An antibody Fv against CutA, variant by variant

The starting design was an antibody Fv modelled against the bacterial divalent-cation tolerance protein CutA, with its heavy chain over the target's loops and strands and its light chain against neighbouring helices. All structures and binding effects here were computed, not observed.

Target sequence: MKIYLFLSTAGSEREGKKIARHLVEEGLAACVNIVPRISSFFFWEGKLAQEKEVLILGKAEGKKLNKIKGHIQSMHSYSLPEILFFKVDGGEKRYLRWVARKGGGKVQKRG

Starting design: VH: QVQLQQPGSELVRPGASVKLSCKASGYFHPRLDIHWVKQRPGQGLEWIGNILIVFRQTNYNEKFKRKATLTVDTSSNTAYMELSSLTSEDSAVYFCTVGDQRYWGQGTSVTVSS VL: DVVMTQTPLSLPVSLGDQASISCRSSQSLLDKYGLPSLHWYLQKPGQSPKLLIYKASLRASGVPDRFSGSGSGTDFTLKISRVEAEDLGVYFCSQDLNGHETFGGGTKLEIK

Co-folded model of the target and the binder:
Amino acid sequence: MKIYLFLSTAGSEREGKKIARHLVEEGLAACVNIVPRISSFFFWEGKLAQEKEVLILGKAEGKKLNKIKGHIQSMHSYSLPEILFFKVDGGEKRYLRWVARKGGGKVQKRG
Amino acid sequence: QVQLQQPGSELVRPGASVKLSCKASGYFHPRLDIHWVKQRPGQGLEWIGNILIVFRQTNYNEKFKRKATLTVDTSSNTAYMELSSLTSEDSAVYFCTVGDQRYWGQGTSVTVSS
Amino acid sequence: DVVMTQTPLSLPVSLGDQASISCRSSQSLLDKYGLPSLHWYLQKPGQSPKLLIYKASLRASGVPDRFSGSGSGTDFTLKISRVEAEDLGVYFCSQDLNGHETFGGGTKLEIK
Repeated sequence: MKIYLFLSTAGSEREGKKIARHLVEEGLAACVNIVPRISSFFFWEGKLAQEKEVLILGKAEGKKLNKIKGHIQSMHSYSLPEILFFKVDGGEKRYLRWVARKGGGKVQKRG
Repeated sequence: QVQLQQPGSELVRPGASVKLSCKASGYFHPRLDIHWVKQRPGQGLEWIGNILIVFRQTNYNEKFKRKATLTVDTSSNTAYMELSSLTSEDSAVYFCTVGDQRYWGQGTSVTVSS
Repeated sequence: DVVMTQTPLSLPVSLGDQASISCRSSQSLLDKYGLPSLHWYLQKPGQSPKLLIYKASLRASGVPDRFSGSGSGTDFTLKISRVEAEDLGVYFCSQDLNGHETFGGGTKLEIK
């Protein structure tokens, strides 16, 4: 069992929330946090740019990462979205087990 | 959150070129792309191509590859489409879009007449 | 290229009716992640198209829940549960599976 954090950014809180809801509803991520109103600094064409964005931070089982990437790319308003993965080296065991079970990606039985 | 401003109309001569502008206000991130779409009166929509702003990487519909040239001027947040060797077939409304086509300009009506 | 076929070409309705518009593609629109690369737009007279539904079933911002999209692979449907006057216009589907977009021919939703 391998657990990962994944990180993306979006241009608006509304977009970030739509992506987060989708990933959880599809069983791809156990939990997705939205951090509104971050400042992104980067160089582009020799100038320091600053943009207001939203941070998307999620927790999922490693086997879901490729599909998470694809779903974020497909739903994102950017054609080149930021998508990063970080392996979790440790944590509280029951929480990690919960992430693995909730991020299993299975459609639940008829509900 | 993005507004796209296009001139309302352009009147041009056959054989000439025209450079259509699409000026973005509000959010204009370099990892967005801009698409251009053609609509002739009473006809459907035709995708012309797109440009990924950060790399100025273009993809064209083969039908328009020798007709349209897409560029971007990041200092003015303006995308451009140049249409060359204009004929009556090029008379149409041309839209720009951004954000995976969530935001559309109002379109520029190009009329090619002698 | 992927051909998009819409039916009907014209759909006369009374206000309050349910409406259903079909879009079929010449090949499967499922991407390698299992998401359908099909989108719906409404163009009102004198206006630019507006995105209604993306990825077959996800409503764009500000789109009322009386609009719903469904479908799989090659066969897709847009439904309007109760047509209102503001819903009149031409509906287009599109696909962009491989980054090259093609549009359906349009369906005009109009009053009987």

Numbering runs sequentially along each chain rather than by an antibody scheme. Binder residues are marked heavy or light, and unmarked residues are the target's.

At the centre, heavy R31 formed backbone-to-backbone hydrogen bonds with S79 and L80. Heavy P30 and heavy I53 rested against W44, heavy F55 against L80, and heavy R56 made a salt bridge with E45. The light chain met G70, H71, S74 and M75, and reached R14 and K18.

The first variant combined heavy L32→Q in CDR-H1, heavy V54→I in CDR-H2 and heavy D100→K in CDR-H3. The leucine had lain against Y78, the valine had grazed W44 and L80, and the aspartate had grazed S74, H76 and S77. With these substitutions, the binder was predicted to bind more tightly, and it became the current lead. The glutamine and isoleucine kept similar contacts, while the lysine lay against H76 and hydrogen-bonded to the backbones of Q73 and H76. Carbonyls exposed at a helix end suit a positive charge, a plausible source of the gain, although this variant did not isolate it.

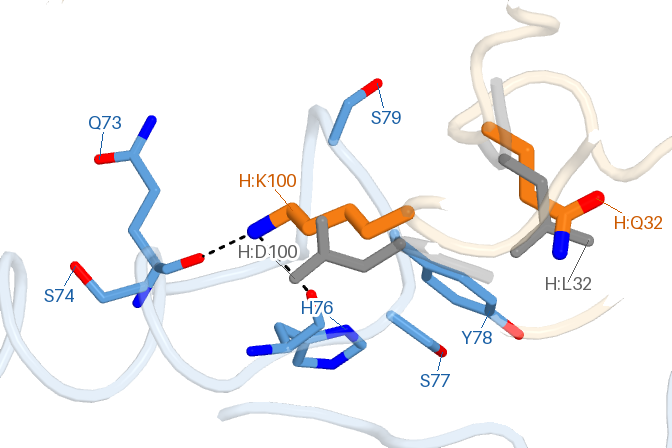
Heavy D100→K and heavy L32→Q near Q73, H76 and Y78, with old side chains gray, new ones orange and target residues blue. Each close-up shows one of several predicted models, with close polar atoms joined by dashes; the text goes by what most predictions agree on, which may be fewer bonds.

Heavy D33→E lengthened a CDR-H1 acid that sat against S79. The binder bearing it was predicted to engage the target less tightly than the current lead did. It added a hydrogen bond from its backbone to S79, while heavy Q32 left Y78, so the extra length may have disturbed the loop's fit.

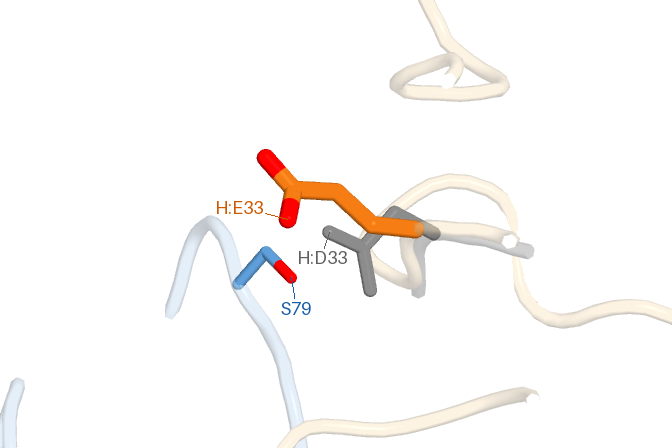
Heavy D33→E beside S79.

Heavy R31→S, heavy F55→T and heavy R56→K came together. The first arginine had paired with E53 and lain along Y78 and L80, the phenylalanine had covered L80, and the second arginine had paired with E45. With these installed, the model gave an inferior binder. The backbone bonds and the E45 bridge survived, but the E53 bridge went, and neither serine nor threonine rested on L80. Uncovering that hydrophobic side chain may have been the cost.

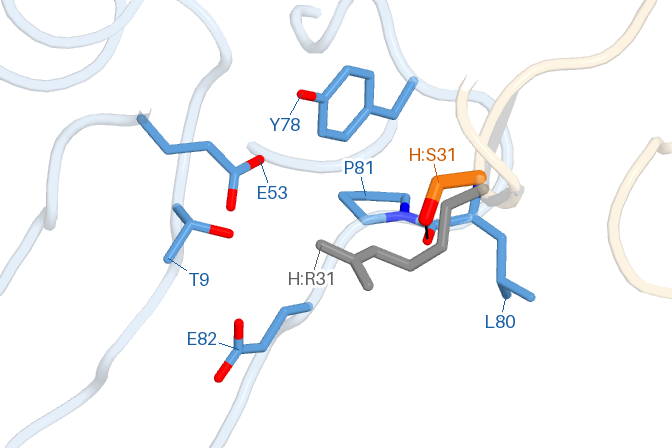
Heavy R31→S near E53, Y78 and L80.

Heavy K100→T replaced the lysine bonded to the Q73 and H76 backbones. Introduced alone, it compromised the predicted affinity. Threonine touched S77 but lost those bonds, suggesting that lysine's reach and charge mattered.

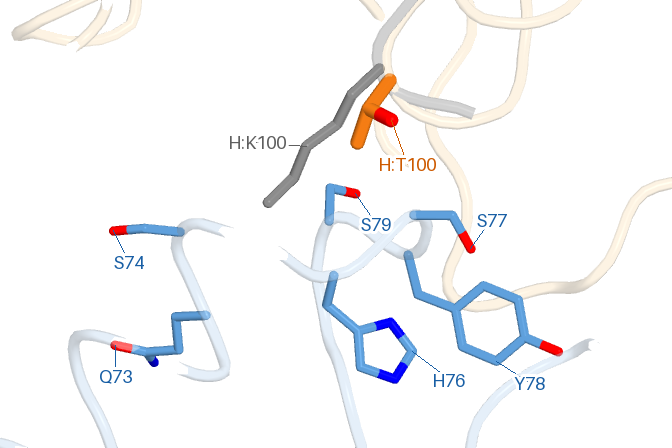
Heavy K100→T near Q73, H76 and S77.

Heavy L52→N changed a CDR-H2 leucine that only brushed S79 and L80. The computed result was a regression from the current lead. Asparagine held no stable contact, heavy F55 left L80, and heavy Q32 left Y78. Although other contacts formed, the leucine had probably helped position its neighbours.

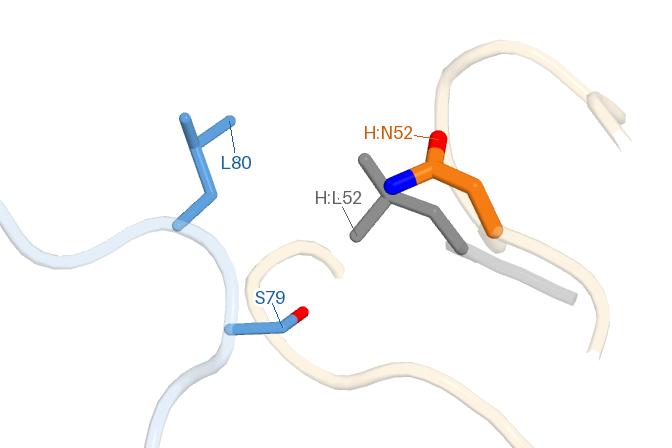
Heavy L52→N near S79 and L80.

The next variant joined heavy Y27→V in CDR-H1 with light D31→A and light Y33→K in CDR-L1. The heavy tyrosine had touched E51, and the aspartate had hydrogen-bonded to S74. The light tyrosine had met N66 and G70, with its backbone bonded to H71. In the model, the binder appeared to bind about as tightly, and the current lead stayed. Valine skimmed E51, alanine lost S74, and lysine kept only N66. Light L35 gained contact with S74, perhaps compensating.

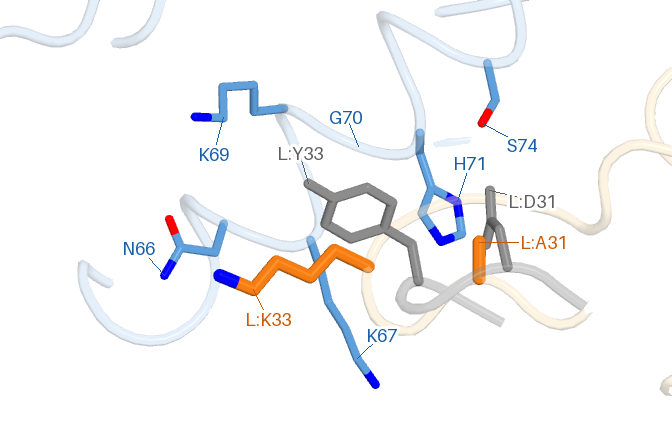
Light Y33→K and light D31→A near N66, G70, H71 and S74.

Heavy Q32→A trimmed the glutamine lying against Y78. This binder was predicted to engage about as tightly as the current lead, and was not kept. Alanine only grazed S79, while heavy Y27 picked up Y78 and S77. The glutamine's contact therefore seemed replaceable.

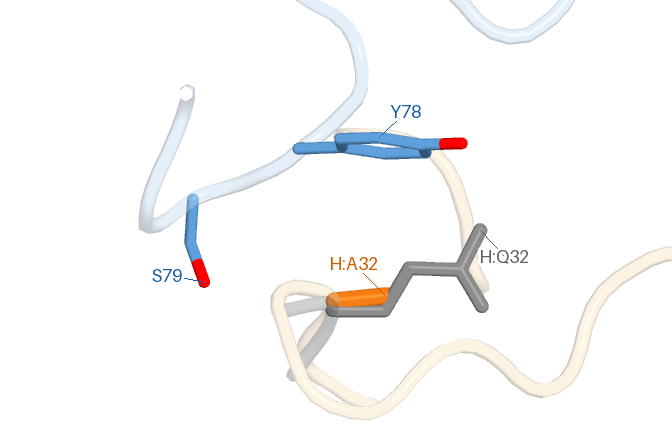
Heavy Q32→A near Y78 and S79.

Heavy R31→F exchanged the arginine spanning E53, Y78 and L80 for an aromatic ring. The prediction was a roughly equivalent binder, leaving the current lead in place. Phenylalanine lost the salt bridge but preserved the backbone bonds and the contacts with Y78 and L80, which apparently mattered more than charge.

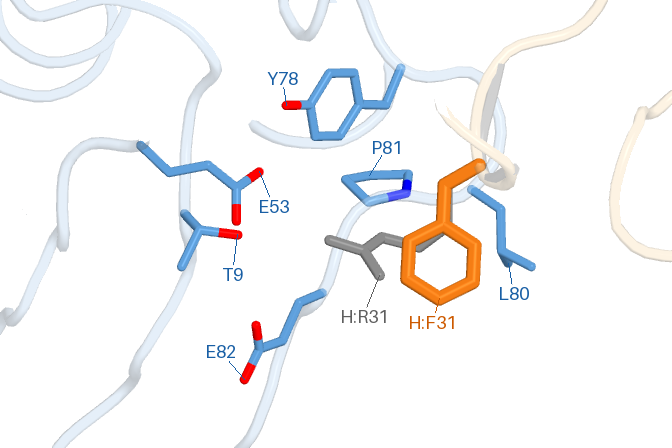
Heavy R31→F near E53, Y78 and L80.

Heavy I53→V shortened the CDR-H2 side chain resting on W44. Predicted affinity was essentially conserved, and the isoleucine stayed. Valine still met the indole ring, so a smaller hydrophobic group seemed sufficient.

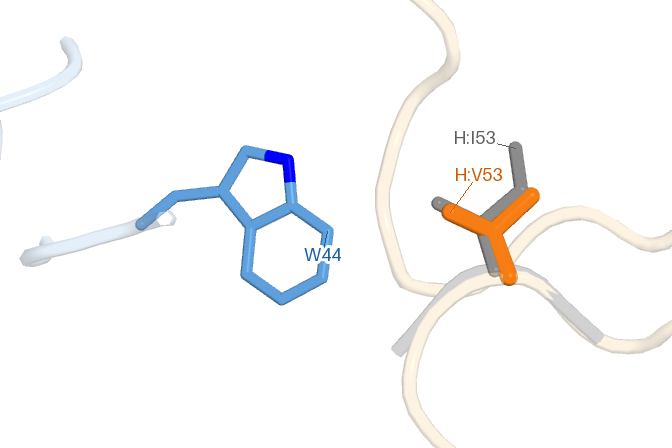
Heavy I53→V beside W44.

Heavy I53→D put an acid at the same W44 contact. It was computed to be a step back from the current lead. Aspartate still touched the ring but sat close to E45. Repulsion between like charges, and the cost of stripping water from a carboxylate, were likely causes.

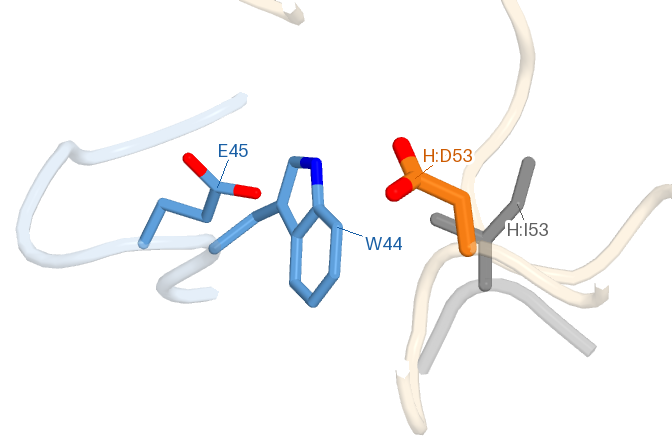
Heavy I53→D near W44 and E45.

Light Y33→L replaced the tyrosine contacting N66, G70 and H71. With it, the binder was predicted to bind less tightly. Leucine lay against K67 and G70, losing N66 and the H71 bond. The earlier lysine had also lost that bond but kept N66, hinting that reach to N66 mattered, though its accompanying substitutions clouded the comparison.

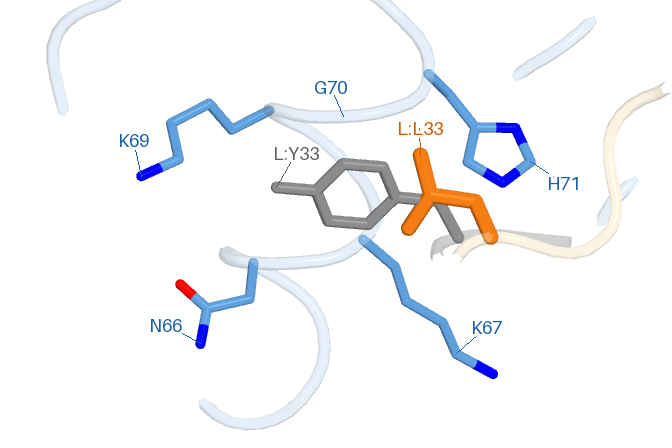
Light Y33→L near N66, K67, G70 and H71.

Light Y54→H altered a framework residue lying on M75. The modelled binder held the target about as tightly as the current lead, which was retained. Histidine kept the contact, suggesting that either ring could serve.

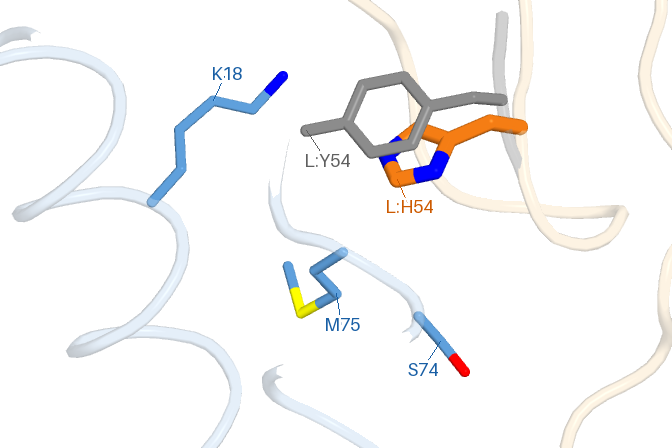
Light Y54→H near K18, S74 and M75.

Heavy R31→Y, heavy D33→E and heavy I54→L were tried together. The arginine had engaged E53 and the Y78–L80 loop, the aspartate had touched S79, and the isoleucine had brushed W44 and L80. The predicted result was a poorer binder. Leucine settled on W44 and glutamate hydrogen-bonded to S79, while tyrosine kept the backbone pairing but lost E53 and the packing against L80. The glutamate had already been unfavourable alone, so the tyrosine could not be singled out.

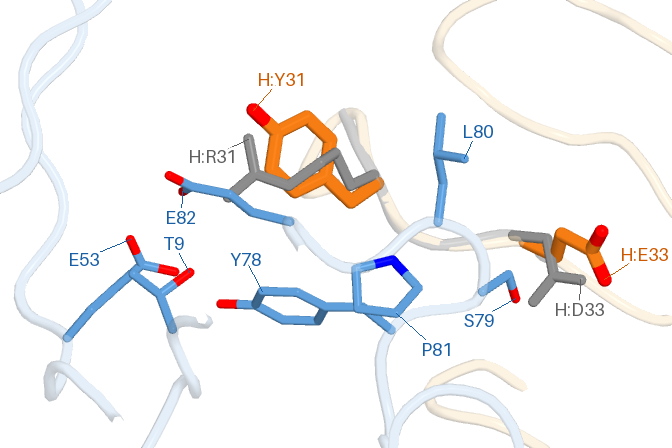
Heavy R31→Y and heavy D33→E near E53, Y78, S79 and L80.

Heavy H29→M, heavy I53→Y and heavy K100→S spanned the heavy-chain CDRs. The histidine had touched E51 and Y78, the isoleucine W44, and the lysine Q73 and H76. Together, the substitutions lowered the predicted affinity. Methionine made no lasting contact, tyrosine stayed on W44, and serine bonded to the H76 and S77 backbones but missed Q73. Losing the histidine's contacts or the lysine's reach could each have contributed.

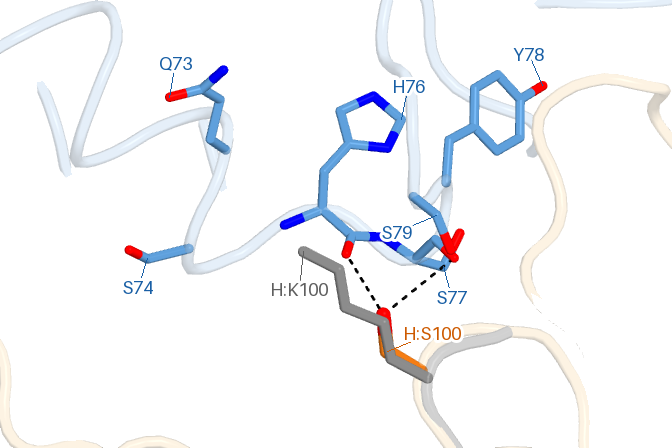
Heavy K100→S near Q73, H76 and S77.

Light D31→E lengthened the acid that hydrogen-bonded to S74. It was a predicted improvement on the current lead and was carried forward. Glutamate itself had no persistent target contact. Light L35 settled against S74 and bonded to it through its backbone, while light Y33 traded G70 and H71 for K67. The loop may have seated better, but light L35 had made the same gains in the neutral variant containing light D31→A, so the contacts did not fully explain the result.

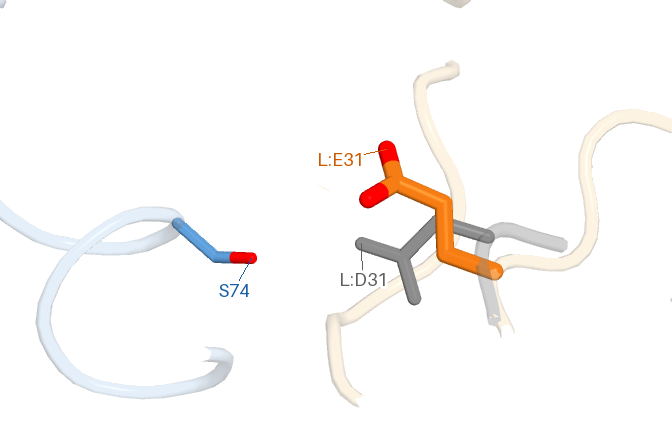
Light D31→E near S74.

Light R59→K changed a CDR-L2 residue whose backbone bonded to K18. With it, the modelled binder appeared to bind about as tightly, and the arginine stayed. The bond persisted, as one might expect of a main-chain contact.

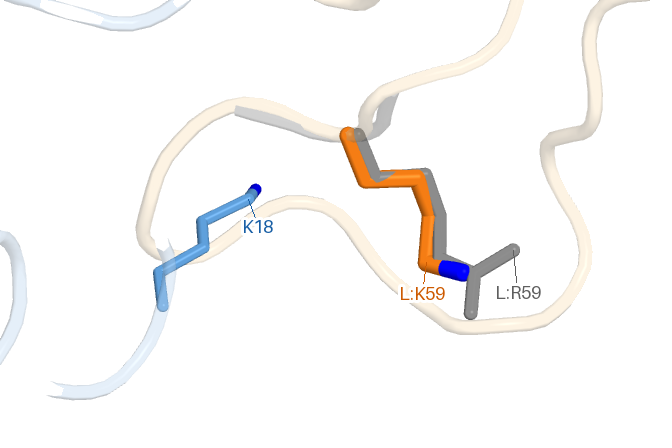
Light R59→K beside K18.

The best design overall carried heavy L32→Q, heavy V54→I, heavy D100→K and light D31→E. It was predicted to bind far better than the start, with a confidently modelled interface.

Final design: VH: QVQLQQPGSELVRPGASVKLSCKASGYFHPRQDIHWVKQRPGQGLEWIGNILIIFRQTNYNEKFKRKATLTVDTSSNTAYMELSSLTSEDSAVYFCTVGKQRYWGQGTSVTVSS VL: DVVMTQTPLSLPVSLGDQASISCRSSQSLLEKYGLPSLHWYLQKPGQSPKLLIYKASLRASGVPDRFSGSGSGTDFTLKISRVEAEDLGVYFCSQDLNGHETFGGGTKLEIK

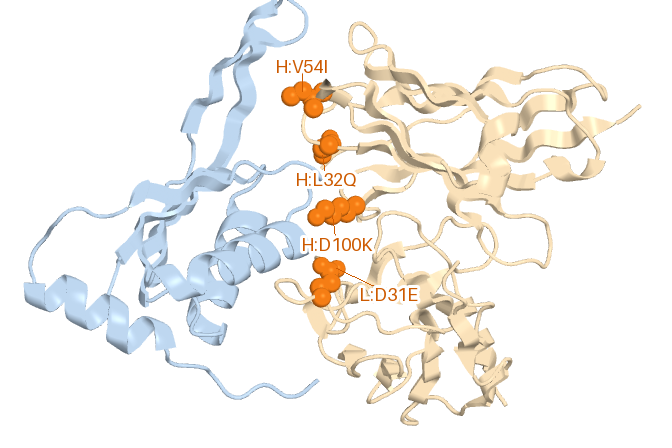
The final complex, with the target pale blue, the binder pale orange and side chains that differ from the start as orange spheres.

Taken together, the predictions favoured a binder that gripped the target from Q73 to L80. Heavy position 100 did best with lysine, long and positive enough to engage the backbone at the helix end. Heavy position 31 paired its backbone with S79 and L80 and accepted arginine or phenylalanine, both of which covered Y78 and L80. Heavy position 53 suited a branched hydrophobic residue against W44. The predictions also favoured keeping heavy D33, heavy L52 and light Y33, with glutamate at light position 31. Heavy H29 and heavy F55 looked useful too, though they were only changed in combinations. The changes to avoid were an acid near E45, a short side chain at heavy position 100, a longer acid at heavy position 33, leucine at light position 33, and small polar replacements around L80.